Engineer: The target is an iron-sulfur cluster biosynthesis family protein from Bacillaceae.

Target sequence: MEFIITESAEEQLKKLNIVPLCLRIDIQPVGTCSAVVDIDLTLDERQHDDVIFEKNGLTILANSFARDYLGSKVKLDHVAAFRLTTPNETLAYGLSVKRK

Starting binder: SREERKREVFDAIRDYIRIMEDFLRENPGRASADLKHVLRVQRLFLRRAERLADKEDLSARQLEKIEKIGEQNMNAFLLYVAAQ

Modelled complex:
């Protein structure tokens, strides 16, 4: 999969003053299928084979369910709040970084 | 009751959509692509949540998550309005 982070999103993450920063895209189904999901950006630790991006002290994590949901290309952006987009749709608006 | 709580959660999301629609209609010069996209996402979310509610009895925890997502979208809309 391809993960893209915009300059604005990187700048906002740097304001957290957490180095190194390890951030999970946490996706949980609400019902018995994945049509409705709850998406969070959560501080977390690496698990087996869940790193999808690593650059300059920033690590992004997503488990197999999350990777399947996100698809082949996903962008983390920040305009007033964090958002996750794909070429076809925006998956989530109004995200903030949460601690566990 | 659970049924009353469910009505409250879904009615709030419908109200958020009405508020977003009214704002964009009344303020065409401020109707940015970001604001229109948040409205589109909220509408799609409502449709999906309604279909889920038709297929299964939603627990209190599931209703809390639906409420959270609806509020998160409304807050994003308000943040984009404020940032203009």
């Amino acid at each position: 999969m391809e993960f893209i982070i915009t300059e604005s999103a990187e700048e906002q993450l740097k304001k957290l003053n957490i180095v190194p920063l390890c951030l999970r895209i946490d996706i949980q189904p609400v019902g018995t299928c994945s049509a409705v999901v709850d998406i969070d950006l959560t501080l977390d630790e690496r698990q087996h084979d869940d790193v999808i991006f690593e650059k300059n002290g920033l690590t992004i994590l997503a488990n197999s369910f999350a990777r399947d949901y996100l698809g082949s290309k996903v962008k983390l952006d920040h305009v007033a709040a964090f958002r996750l987009t794909t070429p076809n749709e925006t998956l989530a608006y109004g995200l903030s970084v949460k601690r566990k | 009751s659970r049924e009353e709580r469910k009505r409250e959660v879904f009615d709030a999301i419908r109200d958020y959509i009405r508020i977003m629609e009214d704002f964009l209609r009344e303020n065409p010069g401020r109707a940015s692509a970001d604001l229109k996209h948040v409205l589109r996402v909220q509408r799609l979310f409502l449709r999906r949540a309604e279909r889920l509610a038709d297929k299964e009895d939603l627990s209190a925890r599931q209703l809390e998550k639906i409420e959270k997502i609806g509020e998160q979208n409304m807050n994003a809309f308000l943040l984009y309005v404020a940032a203009q």

Analyst: Every structure and outcome here is a computed prediction, not a laboratory measurement.

Engineer: The first round is R48F, in the binder's helix 2. Keep or toss, binding-wise?

Analyst: Toss; predicted binding worsens sharply. R48 only grazes target A35, V36 and E89, yet with phenylalanine the binder has no reliable placement. A flexible, positive side chain may suit the neighborhood of acidic E89 better than a rigid ring.

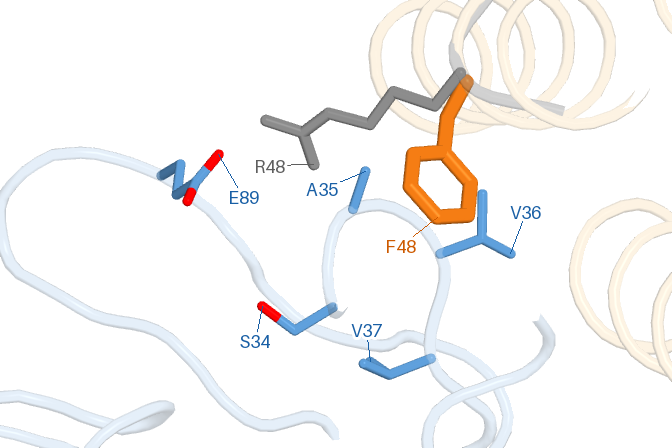
R48F laid onto the parent's pose near target A35, V36 and E89, with the old side chain gray, the new one orange and target residues blue. Each close-up shows one of several predicted models, with close polar atoms joined by dashes; the text goes by what most predictions agree on, which may be fewer bonds.

Engineer: Does Q72N, in helix 3, retain less affinity than the parent?

Analyst: No, it is predicted to hold more, so it becomes the parent. The shorter amide stays against target G94 but gives up glutamine's hydrogen bond to the target Y93 backbone. Elsewhere, binder E56 gains packing against target G31 and T32, while binder K68 loses its packing against target D38. The benefit may come from a shift in seating.

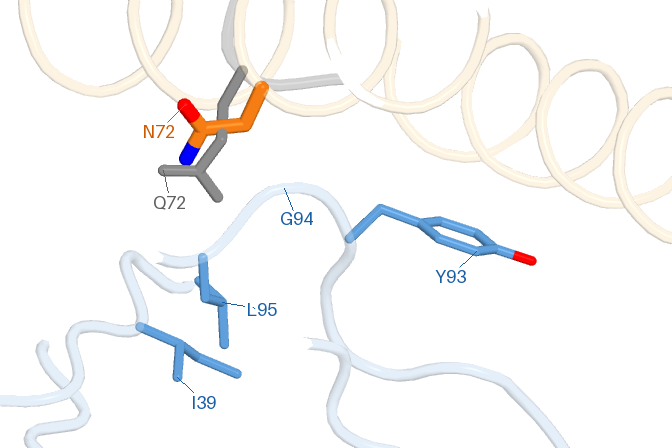
Q72N with target I39, Y93, G94 and L95.

Engineer: Is V38T, in helix 2, an improvement or a regression?

Analyst: A large predicted regression. Valine rests against target Y93, whereas threonine hardly reaches it. Their shapes are similar, so the likely cost is putting a hydroxyl where a methyl suited the aromatic ring.

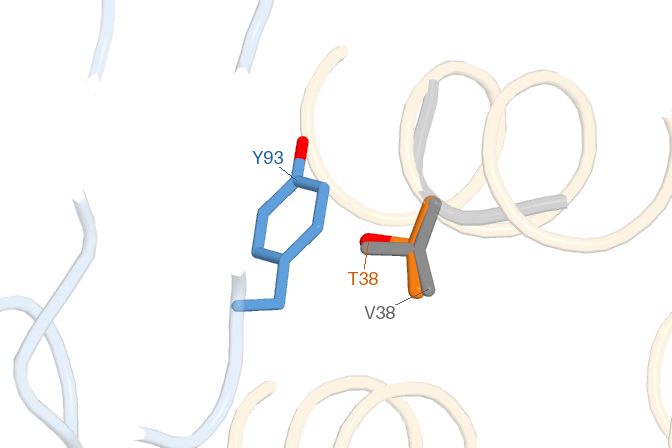
V38T with target Y93.

Engineer: I69N, in helix 3: keep or toss?

Analyst: Toss; modelled binding is much weaker. Isoleucine lies against target D38, while asparagine just brushes target V37, and binder E56 stops packing against target T32. Even beside an acid, nonpolar bulk seems to matter.

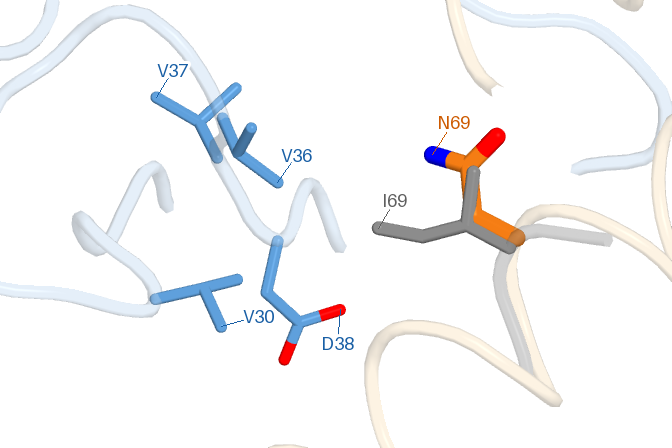
I69N with target V30, V36, V37 and D38.

Engineer: Does A76G, in the same helix, retain less affinity?

Analyst: Yes, far less in the prediction. Alanine's methyl meets target Y93, and glycine makes no lasting contact. Glycine also tends to destabilize helices, which could add to the loss.

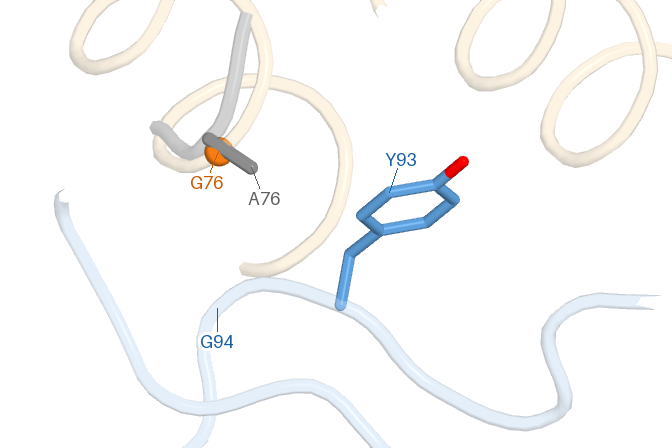
A76G with target Y93 and G94.

Engineer: Is L79F, further along helix 3, a step forward or back?

Analyst: A long step back for predicted binding. Leucine touches target A80, and phenylalanine reaches both that residue and target A81. The broader contact doesn't explain the drop.

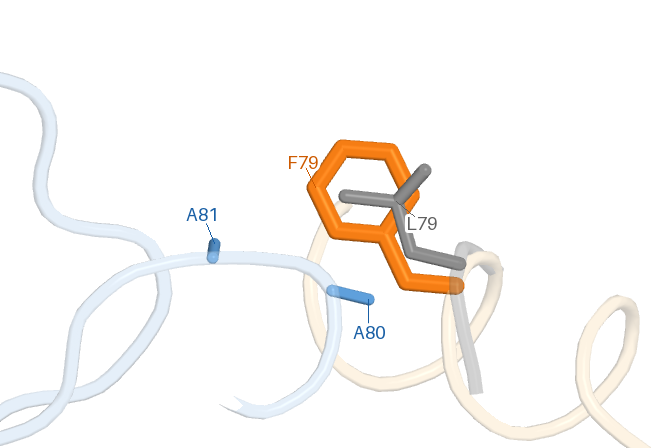
L79F with target A80 and A81.

Engineer: H37E, in helix 2: keep or toss?

Analyst: Either; predicted binding is essentially unaffected, and the parent stays. Histidine leans on target Y93, while glutamate only skims target T90 and Y93. The histidine's packing appears dispensable.

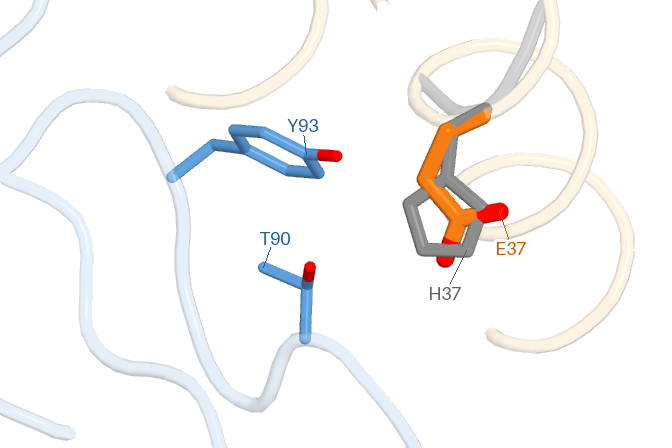
H37E with target T90 and Y93.

Engineer: Does Y80I, in helix 3, retain less affinity than the parent?

Analyst: No, it is expected to retain about the same, and it isn't carried forward. The binder's tyrosine covers target V79, A80 and Y93, whereas isoleucine lightly touches target V79, A80 and R83. That suggests the large ring is not essential.

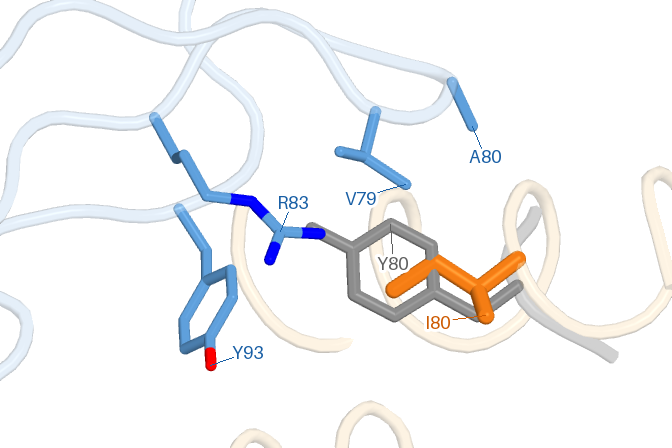
Y80I with target V79, A80, R83 and Y93.

Engineer: Is D34H, in helix 2, an improvement or a regression?

Analyst: A steep regression in computed binding. Aspartate forms a salt bridge with target R83, which histidine scarcely contacts. Binder E56 also loses its packing against target G31 and T32. Without a negative charge to pair with the arginine, the binder may sit differently along its length.

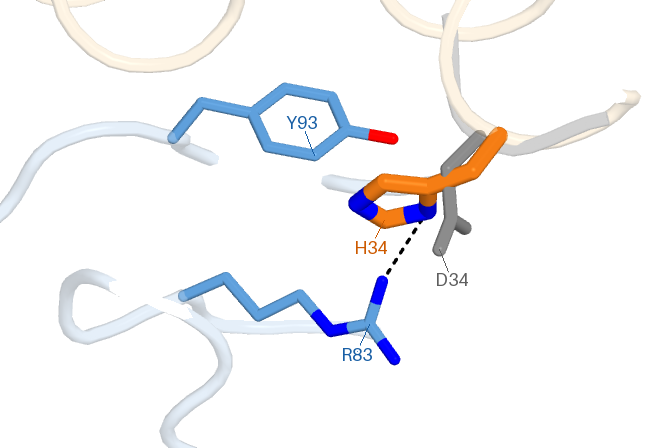
D34H with target R83 and Y93.

Engineer: I66Y, in helix 3: keep or toss?

Analyst: Toss; predicted binding falls heavily. Isoleucine nestles against V30 in a target loop, but with tyrosine no dependable pose emerges. The bigger ring probably crowds that spot.

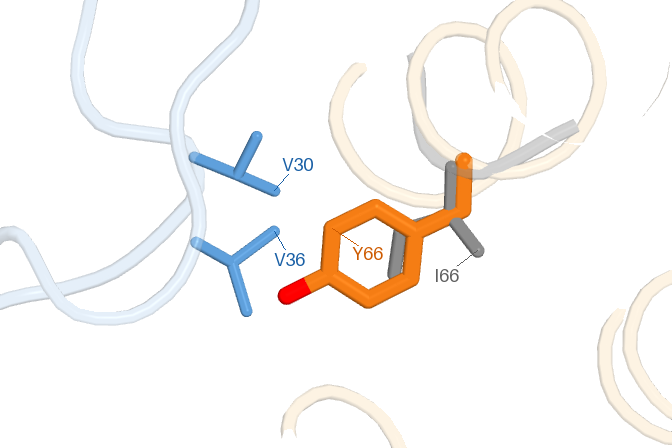
I66Y laid onto the parent's pose near target V30 and V36.

Engineer: Does F45Y, in helix 2, retain less affinity?

Analyst: Yes, much less as modelled. Both rings make only glancing contact with target V36, so the contacts leave this unexplained. Perhaps the added hydroxyl is poorly accommodated in nonpolar surroundings.

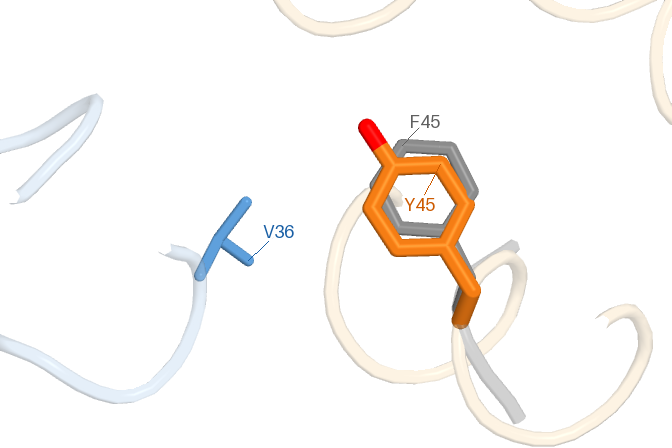
F45Y with target V36.

Engineer: Is N73S, in helix 3, better or worse for binding?

Analyst: Far worse, by prediction. Asparagine and serine each sit at the fringe of target Y93, and the contacts offer no clear cause.

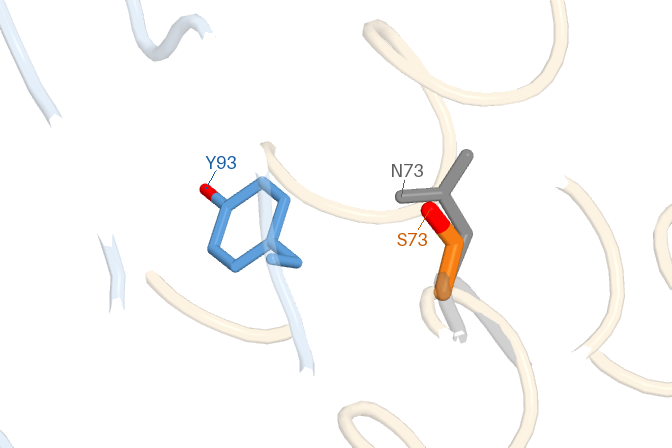
N73S with target Y93.

Engineer: V38I, in helix 2: keep or toss?

Analyst: Toss; predicted binding worsens, though less than with threonine. Isoleucine packs against target Y93 as valine does. Taken together, the substitutions suggest this position needs both valine's nonpolar character and its compact size.

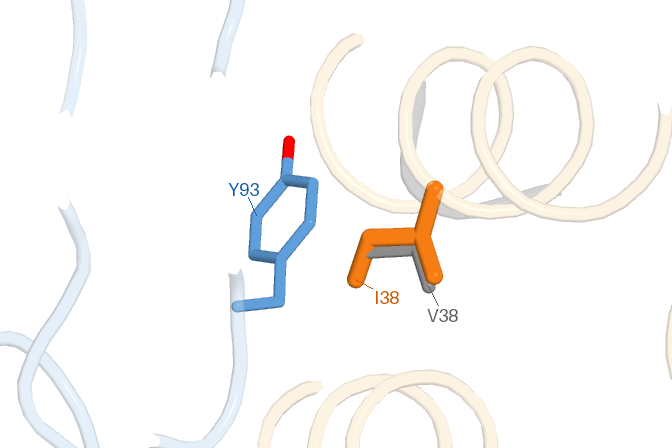
V38I with target Y93.

Engineer: Does N72R, in helix 3, retain less affinity than the parent?

Analyst: No, about the same in the prediction, so asparagine stays. Arginine keeps the contact with target G94, reaches target L95, hydrogen-bonds to the backbones of target I39 and Y93, and forms a salt bridge with target D40. Binder K68 also regains its packing against target D38. The cost of immobilizing and dehydrating a long, charged side chain may offset those gains.

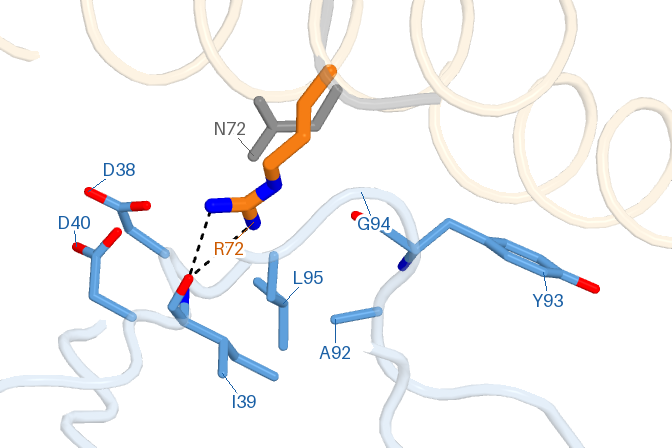
N72R with target D38, I39, D40, Y93, G94 and L95.

Engineer: Is Q62V, in helix 3, an improvement or a regression?

Analyst: A major predicted regression. Both residues touch target V30, but only glutamine can hydrogen-bond to its backbone. Binder L52 also loses its packing against target V36, as does binder I66 against target V30. That bond plausibly holds the loop where those neighbors can reach it.

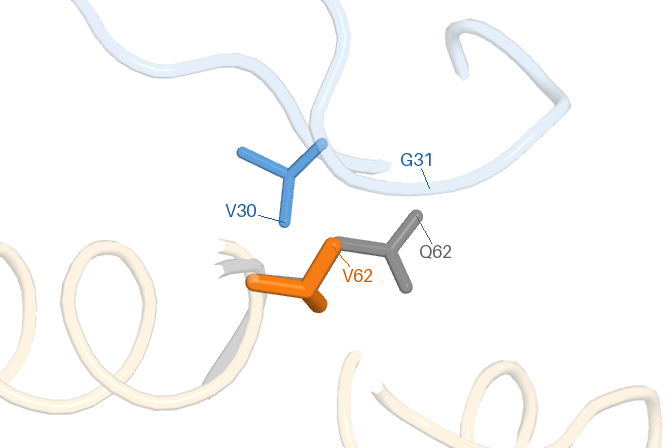
Q62V with target V30 and G31.

Engineer: H37D, in helix 2: keep or toss?

Analyst: Keep; predicted binding improves, and this becomes the parent. Aspartate replaces histidine's packing against target Y93 with a hydrogen bond to it. Glutamate has the same charge but made no such bond and brought no gain, so the shorter side chain probably positions the carboxylate better.

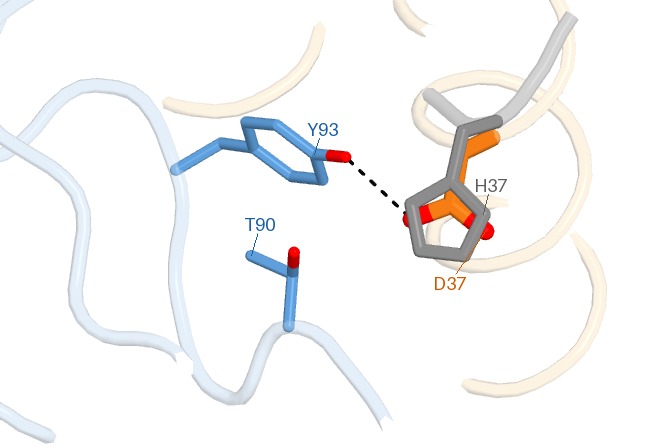
H37D with target T90 and Y93.

Engineer: Which design is best overall?

Analyst: The one carrying H37D+Q72N. It is predicted to bind far better than the starting binder, with a confidently modelled interface.

Final binder: SREERKREVFDAIRDYIRIMEDFLRENPGRASADLKDVLRVQRLFLRRAERLADKEDLSARQLEKIEKIGENNMNAFLLYVAAQ

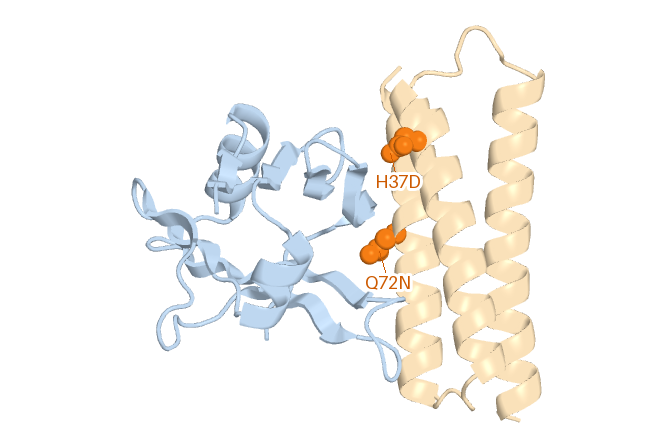
The final complex, with the target pale blue, the binder pale orange and the side chains changed by H37D+Q72N as orange spheres.

Engineer: What does this target want from a binder?

Analyst: The predictions favor a close fit around target Y93: small nonpolar side chains at binder V38, V41 and A76, and a short hydrogen-bond acceptor at binder D37. Against target G94, binder position 72 does better with asparagine than glutamine, and about equally well with arginine.

At the target loop from V30 to T32, they favor aliphatic packing from binder L52 and I66, with hydrogen bonds from binder Q62 and E56. Binder I69 supplies nonpolar bulk against target D38. Charges pair up too: binder D34 with target R83, and binder K68 with target D38 and D40. V41, L52, E56 and K68 were never substituted, so their roles rest on modelled contacts alone.

The predictions argue against aromatic rings at binder positions 48, 66 and 79, polar replacements at 38 and 69, extra bulk at 38, glycine at 76, and giving up the acid at 34 or the amide at 62. They also favor keeping binder F45 and N73, for unclear reasons, while binder position 80 tolerates a smaller side chain.